The target is a phage tail assembly protein from an unclassified Bartonella, possibly just one domain of it.

Target sequence: MAEKLAPVTITLEDSVTYNNKNYDSITFSRKMIGEDMLASDAVQGKQRKEFATIASMASVPLPVITGLSIDDLTNVLEAAVPFMGKLAQQRVEKAQQAQEAKMAQIAENSLT

Starting nanobody, numbered sequentially along the chain: EVQLVESGGGLVQAGGSLRLSCVASGIILINKAMAWYRQPPGNERDWVATIVGFFTLYADSVKGRFTVSRDNAKNTLYLQMNSLEPEDTATYYCWDRSRKIWGQGTLVTVSS

Predicted starting complex, target first:
């Protein structure tokens, strides 16, 4: 009984069919573990790696996550945040800050 | 009373950059799903980018050129737009997904 979070189920507005299975919902029932981070090693691309981690946490195939509508994906990502570790959250935030700094430098260098 | 007020739009030459701001009042933006949409002249609103927690999502048409970010201390959502193209011409809106509230919009015109 040391769990801080109850399971969260997101009912999808637009169900996803993959490999002859229909997915009407996504559930997060446990905090992220190291195995979830390893799932990202099998894919290329920053955003796709994030989705692979989310899919592993929810115990669904990656195409289920990549097949979500933007509205459903947003709800799923929002629900996932409390289940991720602080270190994983900090890594994502640092990567975003680095991108922001790079984009700001590009803007500063451009002629307008 | 919840309000979203966009600013930073204007006229810019192709290849230039702009930074849009969306200041929220009456709500706290931390960890809320917020989005940028745009409405090209004579067209419907199109999704541009979403920030939810520490995740960012982008429409394919803006990946690598636009960066969404949030400043929690200023309760402000940003959209950094680099390498602007005439096709980026639109009124840009911020969107609070949880309360389903739009801002008033800010016009961006990209000249060739």
């Amino acid at each position: 009984m040391a769990e801080k979070l109850a399971p969260v189920t997101i009912t999808l507005e637009d169900s996803v069919t993959y490999n002859n299975k229909n997915y009407d919902s996504i559930t997060f029932s446990r905090k992220m573990i190291g195995e979830d981070m390893l799932a990202s090693d099998a894919v290329q691309g920053k955003q796709r790696k994030e989705f692979a981690t989310i899919a592993s946490m929810a115990s669904v195939p990656l195409p289920v996550i990549t097949g979500l509508s933007i509205d459903d994906l947003t709800n799923v990502l929002e629900a996932a945040v409390p289940f991720m570790g602080k270190l994983a959250q900090q890594r994502v935030e640092k990567a975003q800050q680095a991108q922001e700094a790079k984009m700001a430098q590009i803007a500063e260098n451009s002629l307008t | 009373e919840v309000q979203l007020v966009e600013s930073g739009g204007g006229l810019v030459q192709a290849g230039g950059s702009l930074r849009l701001s969306c200041v929220a009042s009456g709500i706290i933006l931390i960890n809320k799903a917020m989005a940028w949409y745009r409405q090209p002249p004579g067209n419907e609103r199109d999704w541009v980018a979403t920030i939810v927690g520490f995740f960012t999502l982008y429409a394919d048409s803006v990946k690598g050129r636009f960066t969404v970010s949030r400043d929690n201390a200023k309760n402000t959502l940003y959209l950094q737009m680099n390498s602007l193209e005439p096709e980026d011409t639109a009124t840009y809106y911020c969107w609070d997904r949880s309360r389903k509230i739009w801002g008033q919009g800010t016009l961006v015109t990209v000249s060739s």

All structures and binding effects described here are computed, and none has been measured.

The first variant is L57W, in the binder's CDR2, where leucine rests against the target's F51, L73 and L77. The model predicts greatly impaired binding. It cannot place this variant on the target with confidence, so there are no new contacts to read. Probably this hydrophobic patch fits leucine closely and has no room for an indole.

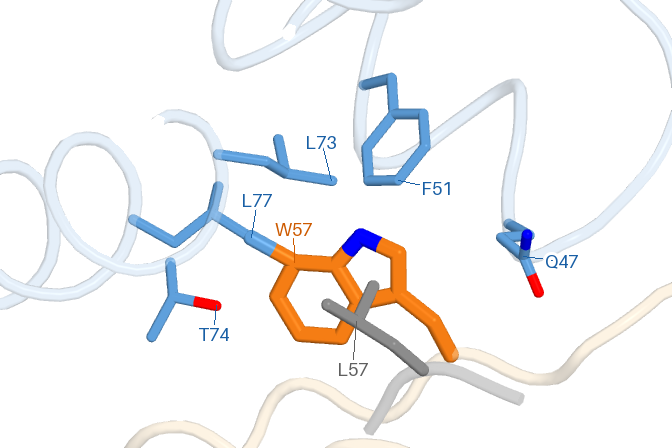
L57W beside target Q47, F51, L73, T74 and L77, with the old side chain gray, the new one orange and target residues blue. Each close-up shows one of several predicted models, with close polar atoms joined by dashes; some don't hold up in repeat predictions, and the text doesn't count them.

L29F changes a CDR1 leucine that has no steady contact with the target. Carrying it, the binder is predicted to bind better, and this variant becomes the parent sequence. The phenylalanine makes no steady contact either, but binder N31 now meets target V81, and the backbones of binder A33 and T56 hydrogen-bond to target E78 and Q47. A few contacts go, including binder F55 with target V81. The benefit looks indirect, perhaps through how CDR1 settles.

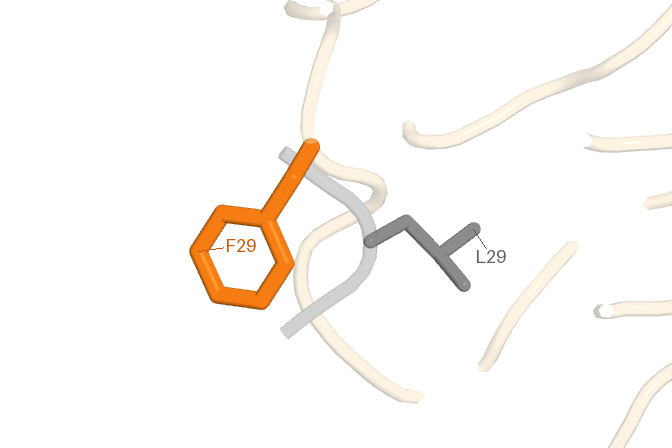
L29F, with no target residue near enough to draw.

Also in CDR1, K32T replaces a lysine that only grazes target E78. Here the predicted binding is down, so the lysine stays. Threonine grazes E78 too, while neighboring binder N31 loses target V81. Removing a positive charge near a glutamate could matter, but so faint a contact explains little.

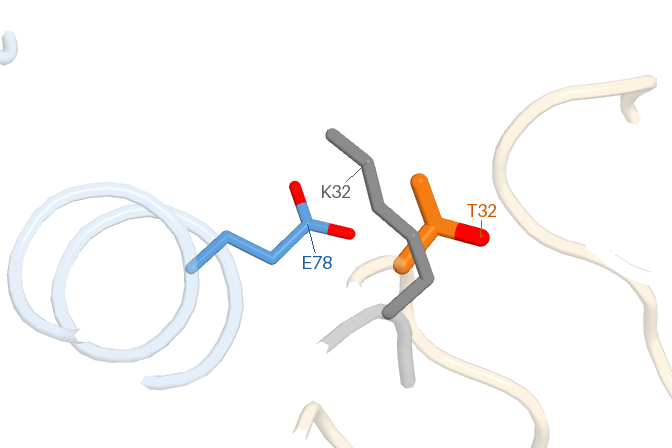
K32T next to target E78.

K32H puts an imidazole in place of the same lysine, at the edge of target E78. In this variant, modelled recognition of the target is poorer. Histidine is just as marginal a contact, and binder R97 loses a salt bridge to E78 that it makes in the parent sequence. The effect may therefore pass through the surrounding residues.

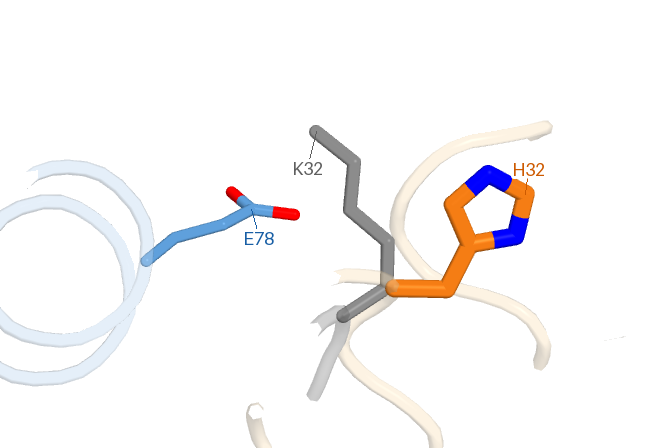
K32H alongside target E78.

G53F adds a side chain in CDR2, where the glycine lightly brushes target V81 and Q96. According to the prediction, it makes the binder better at holding the target, and it joins L29F in the parent sequence. The ring lies against target V81, Q89 and V92. Binder F54 and T56 pick up target Q96, and binder F55 reaches target V92, although contacts with target M84 and I54 and the E78 salt bridge are given up. The ring likely covers a largely nonpolar surface that glycine left open.

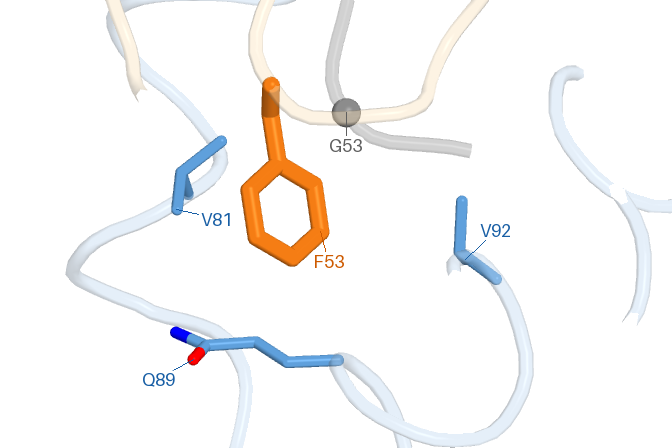
G53F with target V81, Q89 and V92.

In CDR3, R97V replaces an arginine that lies against target T74 and hydrogen-bonds to target N75 and the backbone of D71. Grafting it onto the parent sequence greatly loosens the predicted grip. Valine keeps the T74 contact but neither hydrogen bond, and binder F53 and F54 lose target V92 and E93, respectively. A short hydrocarbon seems a poor substitute for a long hydrogen-bond donor on this polar, acidic stretch of helix.

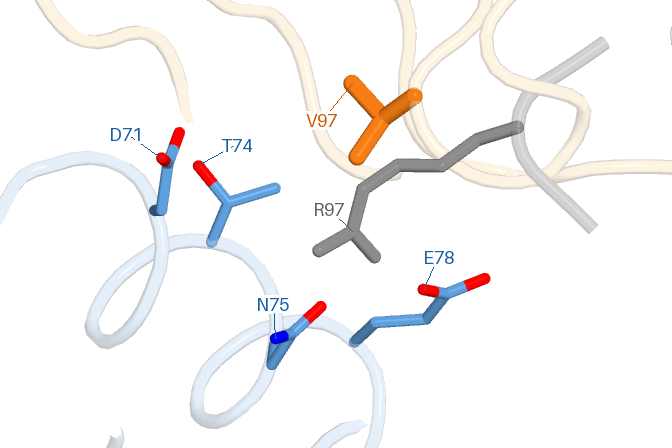
R97V facing target D71, T74, N75 and E78.

A33Q lengthens a CDR1 residue whose backbone hydrogen-bonds to target E78. The model returns severely impaired binding. Locally the glutamine looks productive, touching target T74 and hydrogen-bonding to N75 and E78. In CDR2, however, binder F53, F54 and F55 lose target Q89, Q96 and V92, respectively, and F53 and F54 find other partners. My reading is that the extra bulk disturbs the seating of the aromatic residues, which costs more than the new bonds return.

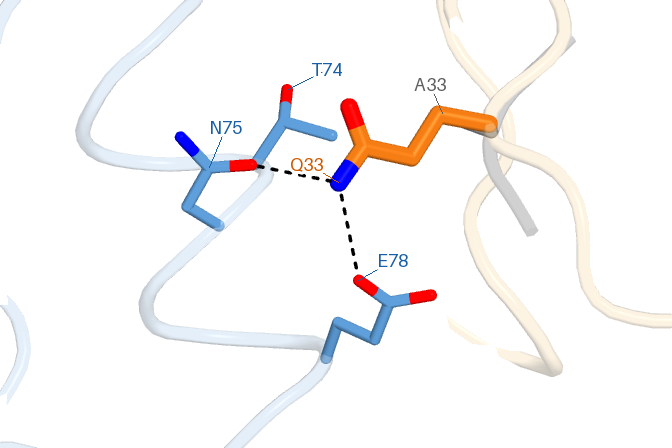
A33Q near target T74, N75 and E78, with the old binder overlaid on the new pose.

R97W returns to the CDR3 arginine that engages target D71, T74 and N75. With tryptophan there, the binder is expected to bind far worse than the parent sequence. The indole contacts D71 and T74 and still hydrogen-bonds to N75, but the bond to the D71 backbone is gone, as is binder F54's contact with target Q96. Filling the space evidently does not replace arginine's charge and hydrogen-bonding geometry.

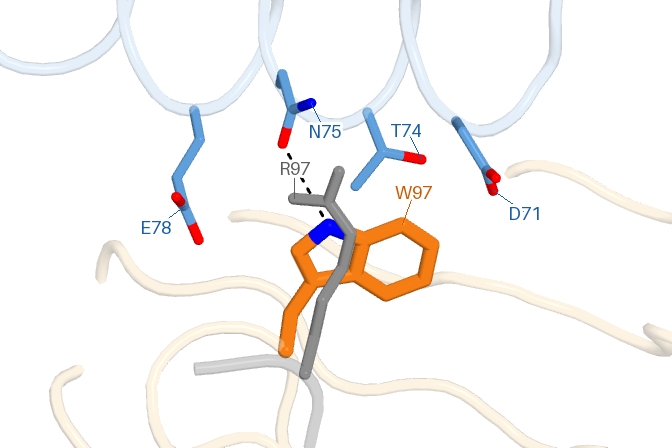
R97W with target D71, T74, N75 and E78.

F55W enlarges the CDR2 phenylalanine that sits among target E50, L77, M84 and V92. The computed call is that binding is sharply down. Tryptophan trades V92 for target I54 and V81, so it is hardly short of partners. Elsewhere, binder T56 loses its packing with target Q96, and framework residues S17 and N82 lose theirs with target A107 and M103. The larger ring may wedge the binder away from that helix.

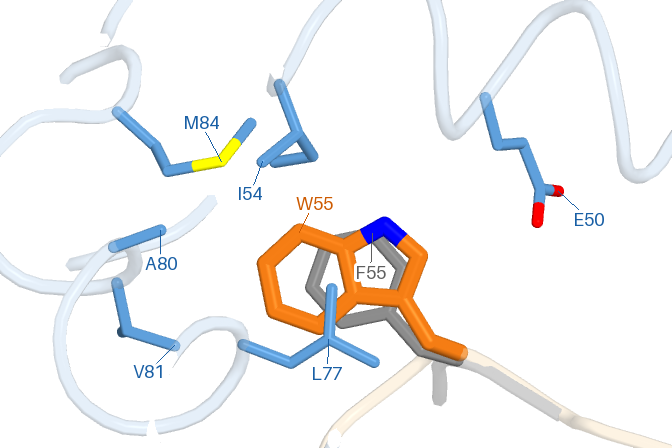
F55W among target E50, I54, L77, A80, V81 and M84, with the old binder superposed on the new pose.

F53I swaps the CDR2 ring spanning target V81, Q89 and V92 for a branched aliphatic side chain. Predicted recognition of the target is much poorer in this variant. Isoleucine reaches only V81, while binder F54 and F55 lose target Q96 and V92, and the backbone bond from binder T56 to target Q47 disappears. Hydrophobicity alone appears insufficient here, and the reach and flat face of phenylalanine probably matter.

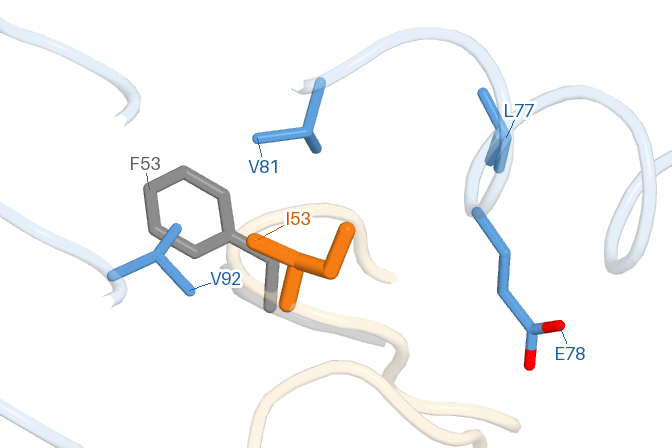
F53I near target L77, E78, V81 and V92, with the old binder laid over the new pose.

L57I keeps the size of the CDR2 leucine that contacts target F51, L73 and L77, but moves its branch point. By the prediction, this makes the binder worse at holding the target. Isoleucine retains F51 and L73 and exchanges L77 for target Q47, which loses its bond to the backbone of binder T56. Taken with the tryptophan result, this suggests that the patch selects for shape as well as size.

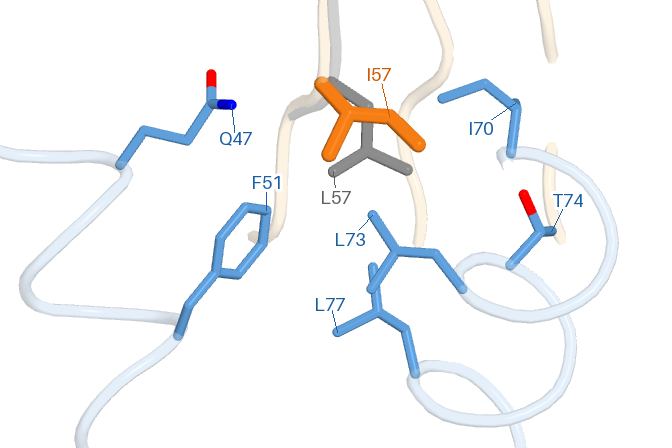
L57I amid target Q47, F51, I70, L73, T74 and L77, with the old binder overlaid on the new pose.

T50I changes a CDR2 threonine that only skims target I70 and T74. Introducing it loosens the modelled grip on the target. Isoleucine does settle against I70, but the binder moves. Its I27 and I30 come onto the target, while its S17, F53 and F54 lose target A107, Q89 and V92, respectively. The added hydrophobic contact seems to come at the price of a less favorable placement overall.

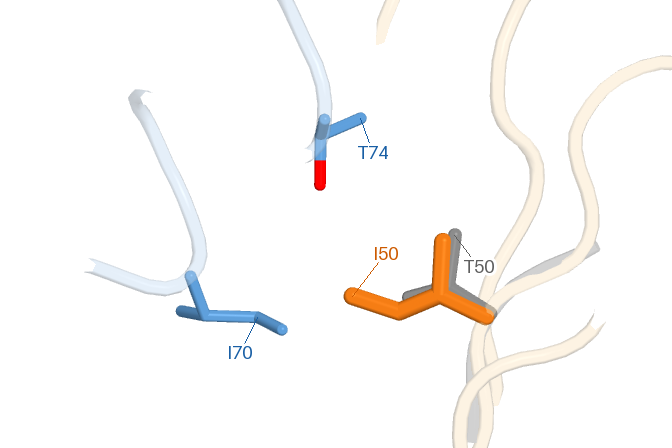
T50I beside target I70 and T74, with the old binder superposed on the new pose.

F55Y adds a hydroxyl to the CDR2 ring lying among target E50, L77, M84 and V92. The model's output is impaired binding. Tyrosine, like tryptophan, gains target I54 and loses V92. The binder repositions, recovering the salt bridge from its R97 to target E78, but its F54 leaves target E93 and Q96, and its T56 no longer hydrogen-bonds to Q96. Both substitutions suggest little tolerance for anything larger or more polar than phenylalanine.

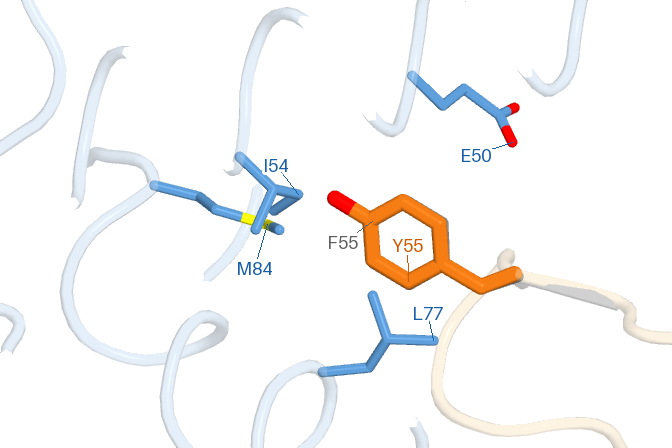
F55Y with target E50, I54, L77 and M84, the old binder laid over the new pose.

R97H tries a smaller polar side chain in place of the arginine at target D71, T74 and N75. The binder carrying it is predicted to bind worse than the parent sequence, though the drop is milder than with valine or tryptophan. Histidine touches D71 and T74 and bonds to N75, and the binder shifts its seat, gaining contacts with target Q47 and losing others with Q89, E93 and A107. All three replacements forfeit the D71 backbone bond and a dependable positive charge, and either loss could contribute.

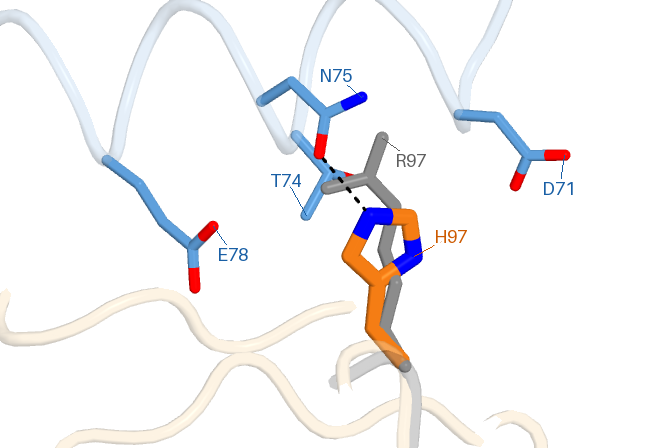
R97H near target D71, T74, N75 and E78, with the old binder overlaid on the new pose.

F54L removes the CDR2 ring that lies along target V92, E93 and Q96. The call from the model is that binding is down. Leucine leaves those partners and makes only glancing contact with target K46, E50 and R91. Binder F55 also loses target V92, and binder T56 loses target Q96, although the R97 salt bridge to target E78 returns. The ring probably both covers the helix and helps position its neighbors.

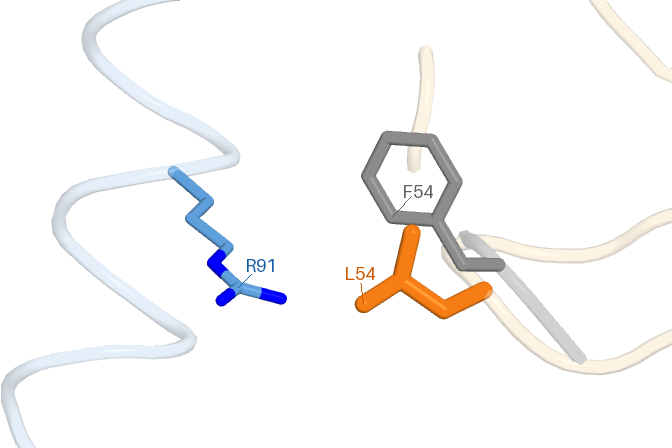
F54L near target R91, with the old binder superposed on the new pose.

K32R keeps the positive charge of the CDR1 lysine that grazes target E78. In this variant, computed recognition of the target is far poorer. Arginine makes no steady contact, and binder F53 and F54 lose target V92 and Q96, respectively, with F54 gaining Q89. Charge alone therefore cannot account for the preference for lysine, and the direct contacts leave the size of this drop unexplained.

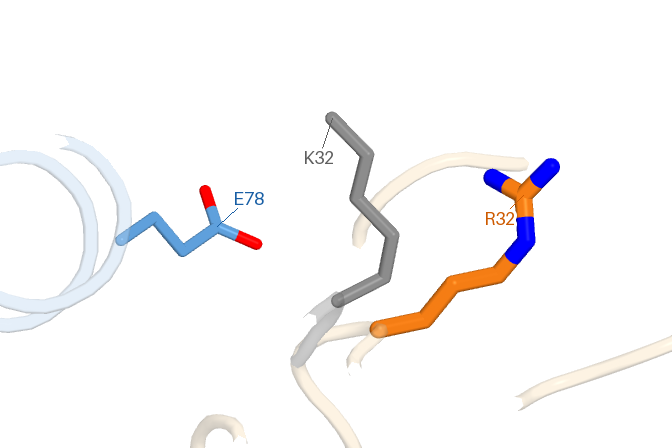
K32R in the vicinity of target E78.

The best design carries L29F and G53F. It is predicted to bind far better than the starting nanobody, with moderate confidence in the modelled interface.

Final sequence: EVQLVESGGGLVQAGGSLRLSCVASGIIFINKAMAWYRQPPGNERDWVATIVFFFTLYADSVKGRFTVSRDNAKNTLYLQMNSLEPEDTATYYCWDRSRKIWGQGTLVTVSS

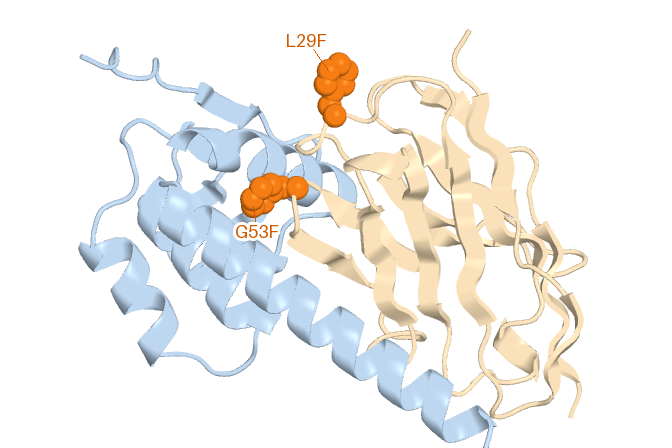
The whole final complex, with the target pale blue, the binder pale orange and the side chains that differ from the start as orange spheres.

For this target, the predictions favor a closely fitted hydrophobic CDR2 laid across the helices. That means phenylalanine at binder position 53 for target V81, Q89 and V92, at 54 for V92, E93 and Q96, and at 55 for E50, L77, M84 and V92, with leucine at 57 for F51, L73 and L77. On the polar side they favor arginine at binder 97, bonding to target N75 and the D71 backbone. They also prefer the smaller alanine at 33 and threonine at 50, and, for less visible reasons, phenylalanine at 29 and lysine at 32.

The modelled interface also includes binder W47 against target I70, V52 against L77 and E78, and T56 bonding to Q47 and Q96. Binder framework residues S17, T67, V68, S69 and N82 follow the target helix from Q96 to S110. None of these positions is varied here, so their preferences are unknown.

The predictions argue against tryptophan at binder 55, 57 or 97, aliphatic replacements for the rings at 53 and 54, and even conservative swaps such as L57I, F55Y and K32R. They also discourage gaining a local contact at the expense of the CDR2 hold on target Q89, V92 and Q96.